The target was the putative fimbrial protein SthD from Enterobacteriaceae.

Target sequence: MKKTITALIFSGAALCYTGIASAADPVNISVTGRVLASPCVVDTDTVSKQVDLGQAIANNLNQPGGNPIWKDFQLLLTQCPATTQSATATFTGVVDSTDPTAFKNQGTAGNSALQMTNTDHSVIYGNASQMTVAIDNSTRQAIFPLSARIFSPSENATGGTFNAALSVVFTYQ

Starting minibinder sequence: MKLEINGYKAYLYEYKGILNLEIYLDDDSVLSFHFKKDGNITAYYFDKDGEVLAKINLKKDKKGRLKFSN

Predicted starting complex, target first:
């Protein structure tokens, strides 16, 4: 009779073991953050850009695309660091009540709005829209070429003053 | 899209389903064509200040032919 005792030990120990050993409880720790590309310098003229859209004749605005008078302008970033590859402009402003792709006229002219596009007029830049440009390697500049006009997104434009404002935030990649 | 048509600067773009062709002439006047989804066309002739000098509406008849309309 020996002892059988228990020693069973077993092995069992092994069992306990396997239970405990495999109960090593790994956890996944997620560490997040952001490394931002270095900023460019906003050109002095771009800091408070003003664009004179001239005049629009209310009767001509009563038709979609009825105003052919576009004003080309640009936003300019300079002294872009060598580690920065591109810049993104994000446009924000008060949207027109009938066309959310346009910016509201803050002036007295009724049923008129600001349409902002690229220079060939194929891309509309409305509220929360973005334009990304590459940094020119030789000049270390970023140029955002834009075009704008007064237009009526609905019928019944009326005469008055025109003033639309928007904010631009630049981010870098 | 930027185009050149017989030496004139032109633009082709879409807004709200209307295809627009704008042709800028030597005196800064503009020929503008609005191609609508229903196949109707409105043509404009603007002066340099955006005044409408002429407007032509073309509407498709039942046979698909474009006809002048008011």
């Amino acid at each position: 009779m020996k002892k059988t005792i228990t020693a069973l030990i077993f092995s069992g120990a092994a069992l306990c073991y396997t239970g405990i050993a495999s109960a090593a409880d790994p956890v996944n720790i997620s560490v997040t953050g952001r490394v931002l590309a270095s900023p460019c310098v906003v050109d002095t003229d771009t800091v408070s850009k003003q664009v004179d859209l001239g005049q629009a004749i209310a009767n001509n605005l009563n038709q979609p695309g009825g105003n052919p008078i576009w004003k080309d302008f640009q936003l300019l970033l300079t002294q872009c660091p060598a580690t920065t590859q591109s810049a993104t402009a994000t446009f924000t402003g008060v949207v027109d009540s009938t066309d959310p792709t346009a910016f509201k006229n803050q002036g007295t002219a009724g049923n008129s709005a600001l349409q902002m596009t690229n220079t060939d007029h194929s891309v509309i830049y409305g509220n929360a829209s973005q334009m990304t440009v590459a940094i020119d390697n030789s000049t270390r500049q970023a140029i955002f070429p834009l075009s704008a006009r007064i237009f009526s997104p609905s019928e019944n434009a009326t005469g008055g003053t025109f003033n639309a404002a928007l904010s631009v935030v630049f981010t870098y990649q | 899209m930027k185009l050149e048509i017989n030496g004139y600067k032109a633009y082709l773009y879409e807004y709200k389903g209307i295809l627009n062709l704008e042709i800028y002439l030597d005196d800064d006047s503009v020929l503008s064509f609005h191609f609508k989804k229903d196949g109707n066309i409105t043509a404009y002739y603007f002066d340099k200040d955006g005044e409408v000098l002429a407007k032509i509406n073309l509407k498709k008849d039942k046979k698909g032919r474009l006809k002048f309309s008011n």

All structures and binding effects described here were computed, and experiments would be needed to confirm them.

The first mutant was M1Y+Y15H+H34Y. In the starting binder, the backbone of Met1 hydrogen-bonded to target Asp120, Tyr15 hydrogen-bonded to target Asp99 and lay against Ile124 and Phe151, and His34 touched target Gly65. As a result of these changes, predicted affinity was gained, and the mutant became the best design so far. Tyr1 kept the backbone bond. His15 met target Trp70 and Ile124 and hydrogen-bonded to Gln115 and the His121 backbone, while Tyr34 covered target Pro64 as well as Gly65. Binder Tyr44 traded its bond to target Gln63 for one to the Pro64 backbone. A compact polar ring at 15 and a broader ring at 34 may both have helped, but their effects were not separated.

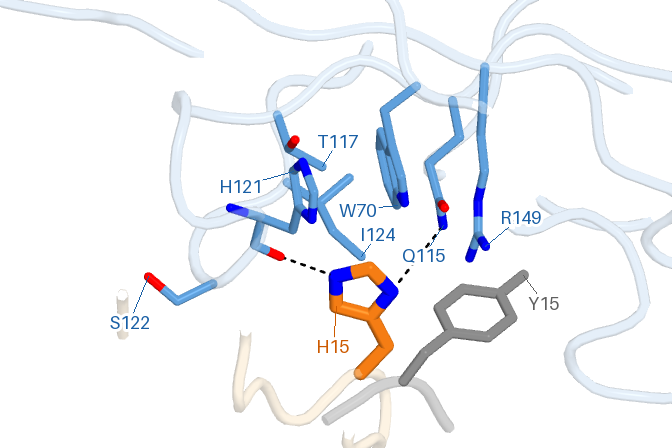
Y15H near target Trp70, Gln115, His121 and Ile124, with the old side chain gray, the new one orange and target residues blue. Throughout, dashed lines are the polar contacts of just the one model drawn; the discussion ignores those that don't recur across predictions.

V30L altered a valine in the binder's fourth strand that rested against target Pro68. For this mutant, the predicted strength of binding shrank sharply, and Val30 was kept. No reliable binding arrangement emerged. Leucine is also hydrophobic, but it is longer and less suited to a strand, so the fit against the proline probably depended on shape.

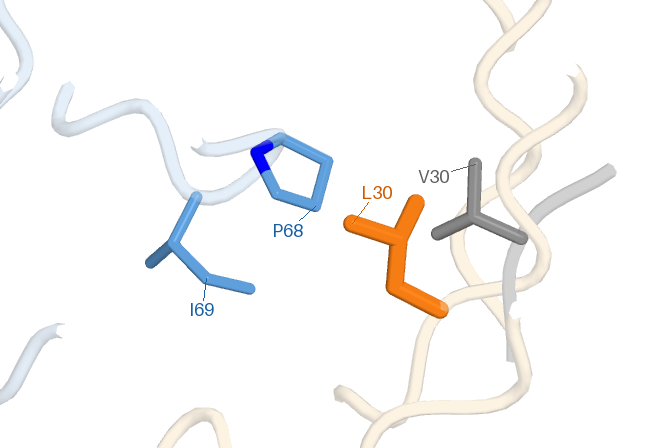
V30L beside target Pro68 and Ile69.

H15D+S32T+Y34E replaced binder His15, which lay by target Trp70, Gln115, His121 and Ile124; Ser32, which had no steady contact; and Tyr34, which covered target Pro64 and Gly65. Carrying these changes, the binder formed a much weaker predicted interaction than the best design so far, and they were dropped. The complex could not be modelled with confidence. Two rings had become carboxylates, which are costly to bury against nonpolar surfaces, although no single change could be blamed.

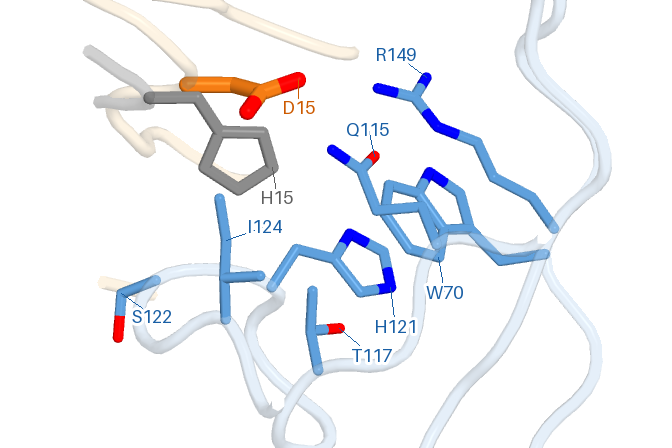
H15D overlaid on the earlier pose, near target Trp70, Gln115 and Ile124.

Y13Q+F46W changed binder Tyr13, in the second strand against target Trp70, His121 and Ser122, and Phe46, in the fifth strand against target Gly66 and Pro68. The net prediction was improved binding, and both changes were carried forward. The binder shifted on the target. Gln13 still touched Trp70 and hydrogen-bonded to Arg149 and the His121 backbone, while Trp46 spread over Leu61, Asn67 and Pro68. Binder His15 exchanged its bond to target Gln115 for one to Asp99 and reached Phe151, and Tyr1 paired backbone to backbone with target Asp120. The gain could have come from an amide that both donates and accepts hydrogen bonds, from the larger indole, or from the shift.

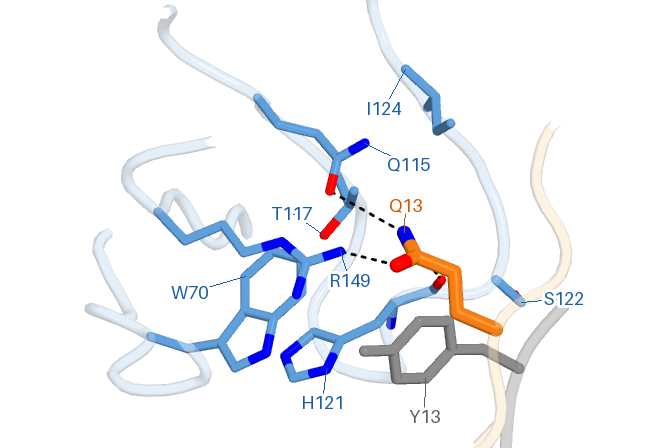
Y13Q among target Trp70, His121 and Arg149.

V30Y+V52Q combined changes at binder Val30, against target Pro68, and Val52, a loop residue that only grazed target Asn59. With these changes, much of the predicted affinity was lost, and both valines stayed. The binder's placement became uncertain. As with leucine, a larger residue at 30 may have crowded the proline, though Gln52 could also have contributed.

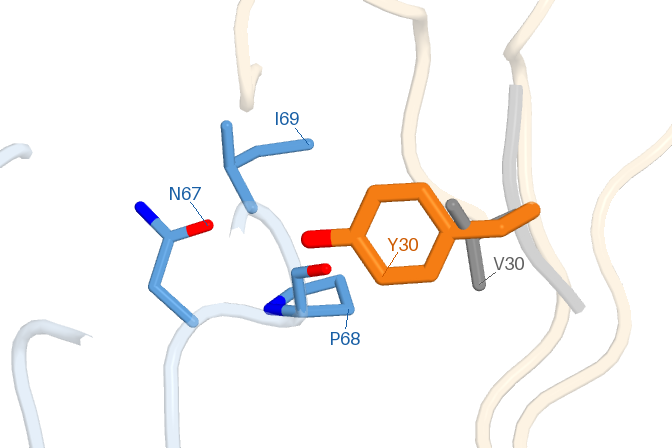
V30Y overlaid on the earlier pose, beside target Asn67, Pro68 and Ile69.

K2R+K16E+N20Q involved binder Lys16, a loop residue salt-bridged to target Asp99, together with Lys2 and Asn20, which lightly touched target Asp120 and Arg149, respectively. The computed strength of binding fell steeply, and the mutant was discarded. It yielded no dependable complex. Glu16 would have placed a negative charge near Asp99, making repulsion a plausible cause, but it was not tested alone.

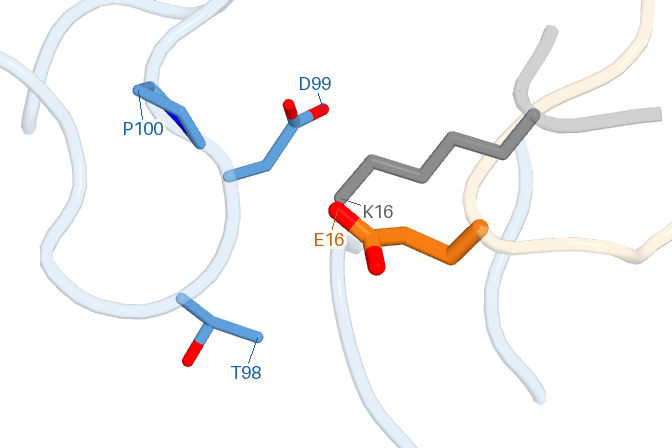
K16E near target Thr98, Asp99 and Pro100.

T42V swapped a hydroxyl for a methyl group in the binder's fifth strand, where Thr42 brushed target Asn62 and Gln63. The mutant formed a weaker predicted interaction than the best design so far, so threonine was retained. Val42 made the same marginal contacts, but binder Lys55 no longer lay against target Asn62. The hydroxyl may have suited these polar surroundings better, although the contacts explained little.

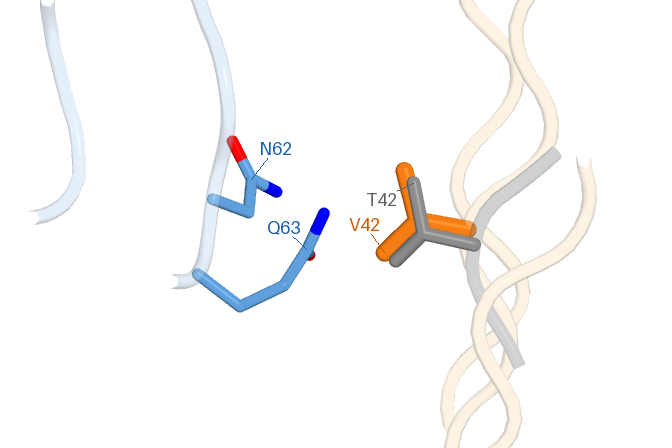
T42V beside target Asn62 and Gln63.

I18L+G50H changed binder Ile18, in the third strand against target Gln63, and Gly50, a loop residue at the fringe of target Ile57, Asn67 and Ile69. The prediction was far poorer binding, and neither change was kept. No convincing docking was found. Glycine permits turns that other residues strain to adopt, so histidine may have distorted the loop or crowded the target; the altered branching at 18 was another possible cause.

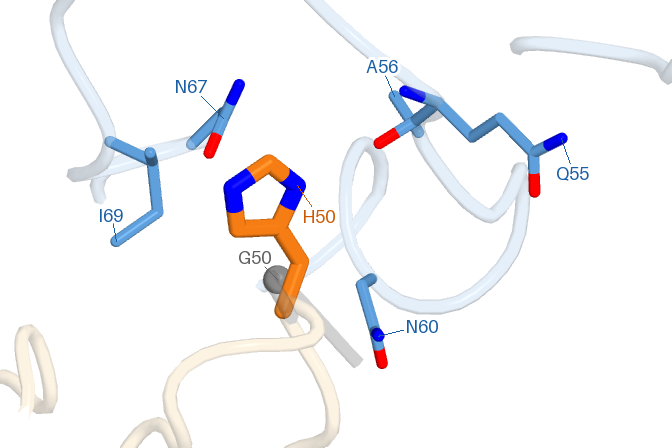
G50H near target Asn60, Asn67 and Ile69.

Q13K replaced the binder glutamine that touched target Trp70 and hydrogen-bonded to Arg149 and the His121 backbone. As a result, predicted affinity dropped greatly, and Gln13 remained. The mutant had no well-defined position on the target. Lysine cannot accept a hydrogen bond from Arg149, and its positive charge would probably be repelled there.

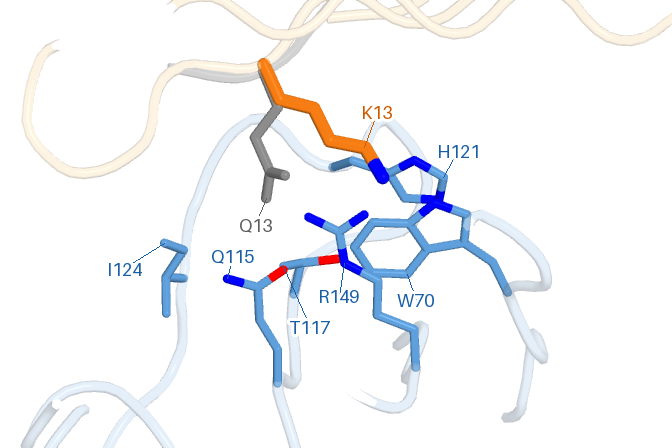
Q13K overlaid on the earlier pose, among target Trp70, His121 and Arg149.

E22R reversed the charge of binder Glu22, a third-strand residue that lay against target Pro68, hydrogen-bonded to Trp70 and formed a salt bridge with Arg149. For this mutant, the modelled strength of binding shrank drastically, and the change was rejected. No trustworthy arrangement was obtained. Arginine presumably turned the attraction to Arg149 into repulsion and removed the acceptor for the Trp70 indole NH.

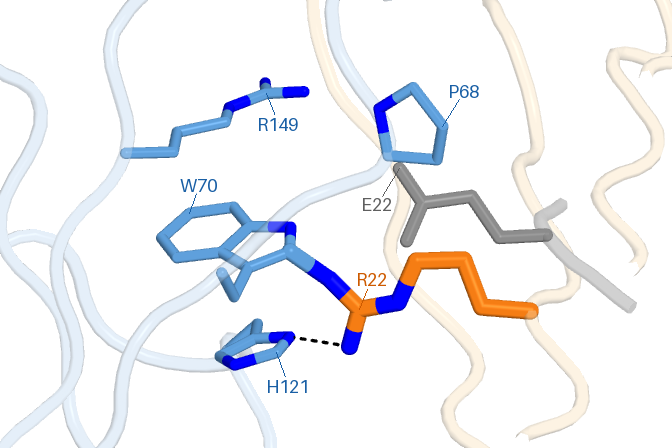
E22R near target Pro68, Trp70 and Arg149.

H15M+I18P+W46V altered binder His15, bonded to target Asp99 and touching Thr101, Ile124 and Phe151; Ile18, against target Gln63; and Trp46, over target Leu61, Asn67 and Pro68. Carrying these changes, the binder was expected to interact far more weakly than the best design so far, which was retained. Its contacts could not be assigned reliably. Any of the changes could have been responsible: methionine lacks histidine's hydrogen-bond donor, proline disrupts strands, and valine covers much less surface than tryptophan.

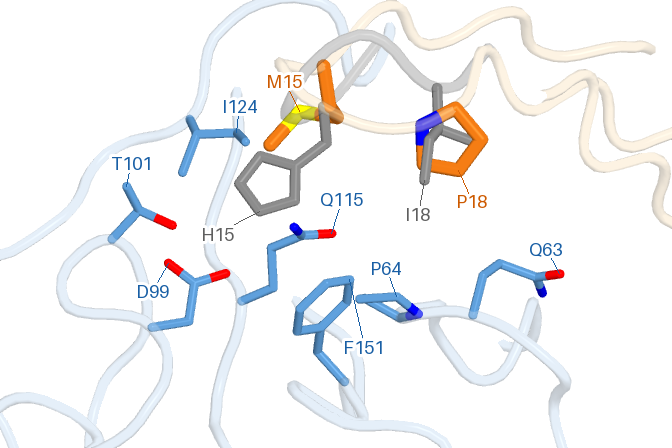
H15M and I18P overlaid on the earlier pose, near target Gln63, Pro64, Asp99 and Phe151.

Y1L+E22Q changed binder Tyr1, which paired with the backbone of target Asp120 and touched Ser122, and Glu22, the partner of target Pro68, Trp70 and Arg149. The computed outcome was much poorer binding, and the mutant was set aside. The modelled complex was unreliable. Glutamine preserves glutamate's shape but cannot form a salt bridge, so this result, like E22R, was consistent with a need for negative charge at 22. An effect of Leu1 could not be excluded.

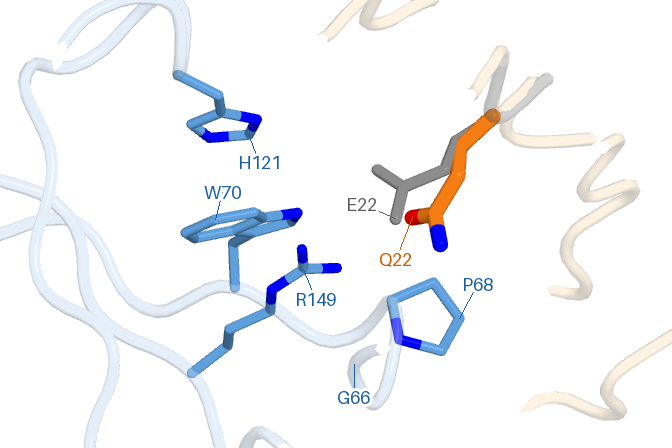
E22Q overlaid on the earlier pose, near target Pro68, Trp70 and Arg149.

K2N+Y11F+H15N involved binder Lys2, at the edge of target Asp120; Tyr11, against target Asp120 and His121; and His15, by target Asp99, Thr101, Ile124 and Phe151. These changes led to a large loss of predicted affinity and were not adopted. No clear binding mode emerged. Asparagine can hydrogen-bond but offers less surface to Ile124 and Phe151 than a ring does. Losing the Tyr11 hydroxyl or the Lys2 charge may also have mattered.

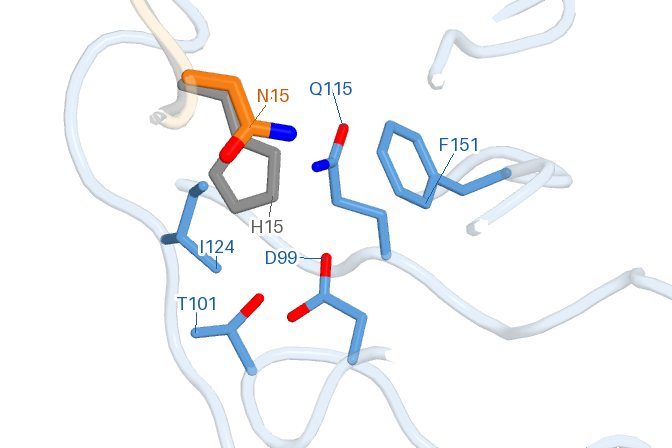
H15N overlaid on the earlier pose, near target Asp99, Ile124 and Phe151.

K36R+W46P+K55R changed binder Lys36, which skimmed target Asn62 and Gln63; Trp46, over target Leu61, Asn67 and Pro68; and Lys55, a sixth-strand residue hydrogen-bonded to target Asn62 and the Asn60 backbone. The predicted strength of binding declined severely, and the mutant was abandoned. The binder could not be placed with any certainty. Both arginines preserved charge, so Pro46 was the likeliest, though unproven, cause: it removed the indole and a backbone NH from a strand.

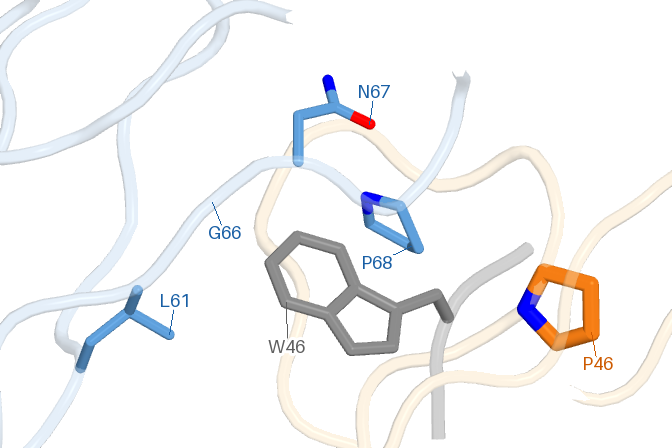
W46P overlaid on the earlier pose, beside target Leu61, Asn67 and Pro68.

Q13R returned to binder Gln13 and its contacts with target Trp70, His121 and Arg149. With arginine there, the predicted interaction was far weaker than that of the best design so far, and glutamine again stayed. No credible complex resulted. Neutral tyrosine and glutamine had both been accommodated, whereas lysine and arginine had not, suggesting that positive charge was unwelcome beside Arg149.

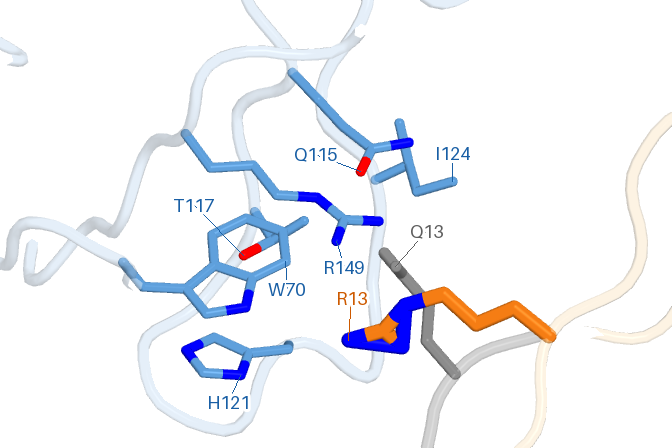
Q13R among target Trp70, His121 and Arg149.

K16M replaced the binder loop lysine that formed a salt bridge with target Asp99. The prediction was greatly improved binding, and the mutant became the best design so far. The salt bridge disappeared, Met16 settled against target Pro64 and Phe151, and binder Ile18 also reached Pro64. An exposed salt bridge often contributes little because water competes for both charges, so covering this nonpolar patch with a flexible hydrophobic side chain was probably worth more.

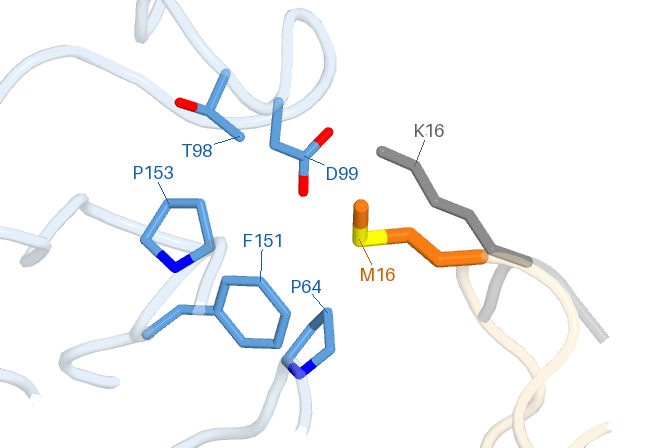
K16M near target Pro64, Asp99 and Phe151.

E51V changed a binder loop glutamate that lay against target Ile57. Predicted affinity was essentially neither gained nor lost, and Glu51 was retained. Val51 touched the same isoleucine, suggesting that this peripheral contact depended little on charge.

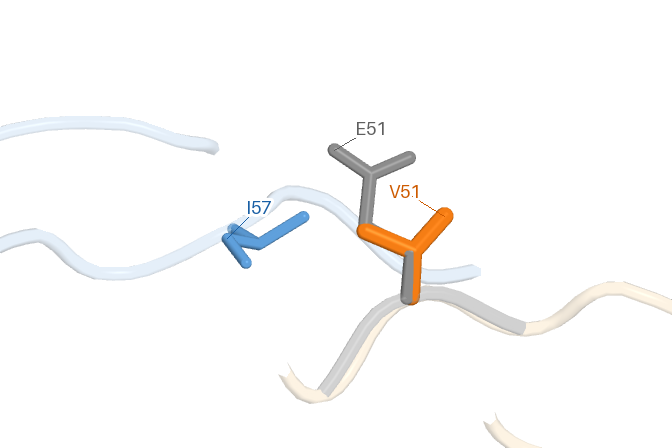
E51V beside target Ile57.

The best design overall was the K16M mutant, which differed from the start by M1Y+Y13Q+Y15H+K16M+H34Y+F46W. It was predicted to bind far better than the starting binder, and its interface was modelled with confidence.

Final sequence: YKLEINGYKAYLQEHMGILNLEIYLDDDSVLSFYFKKDGNITAYYWDKDGEVLAKINLKKDKKGRLKFSN

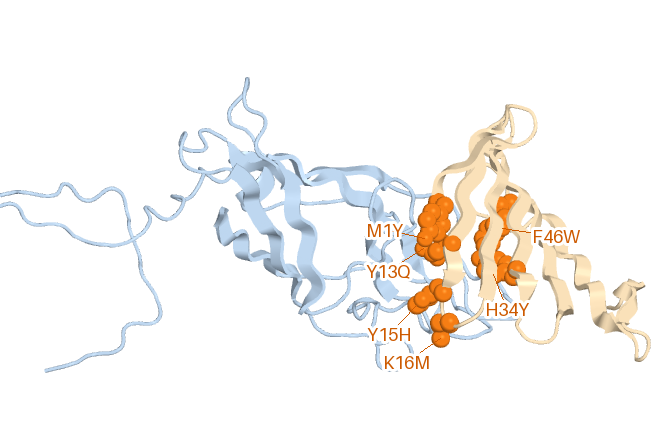
The final complex, with the target pale blue, the binder pale orange and side chains that differ from the start as orange spheres.

Around target Trp70 and Arg149, the predictions favored a neutral hydrogen-bonding glutamine at binder position 13 and an acidic glutamate at 22. Near target Phe151, they favored a hydrophobic methionine at 16, which also covered Pro64, with His15 bonding to Asp99. Along the target loop from Asn60 to Pro68, the preferred design placed a small branched valine at 30, broad aromatic rings at 34 and 46, Ile18 against Gln63 and Pro64, and hydrogen-bonding Tyr24, Tyr44 and Lys55. Binder Tyr1 and Tyr11 held the edge at target Asp120, while position 51 tolerated either glutamate or valine.

The predictions argued against positive charge at binder positions 13 and 22, a longer side chain at 30, and valine in place of Thr42. Less certainly, because these changes came only in combination, they also disfavored acidic residues at 15, 16 and 34, prolines in the contacting strands, and replacement of Gly50 or shrinking of Trp46.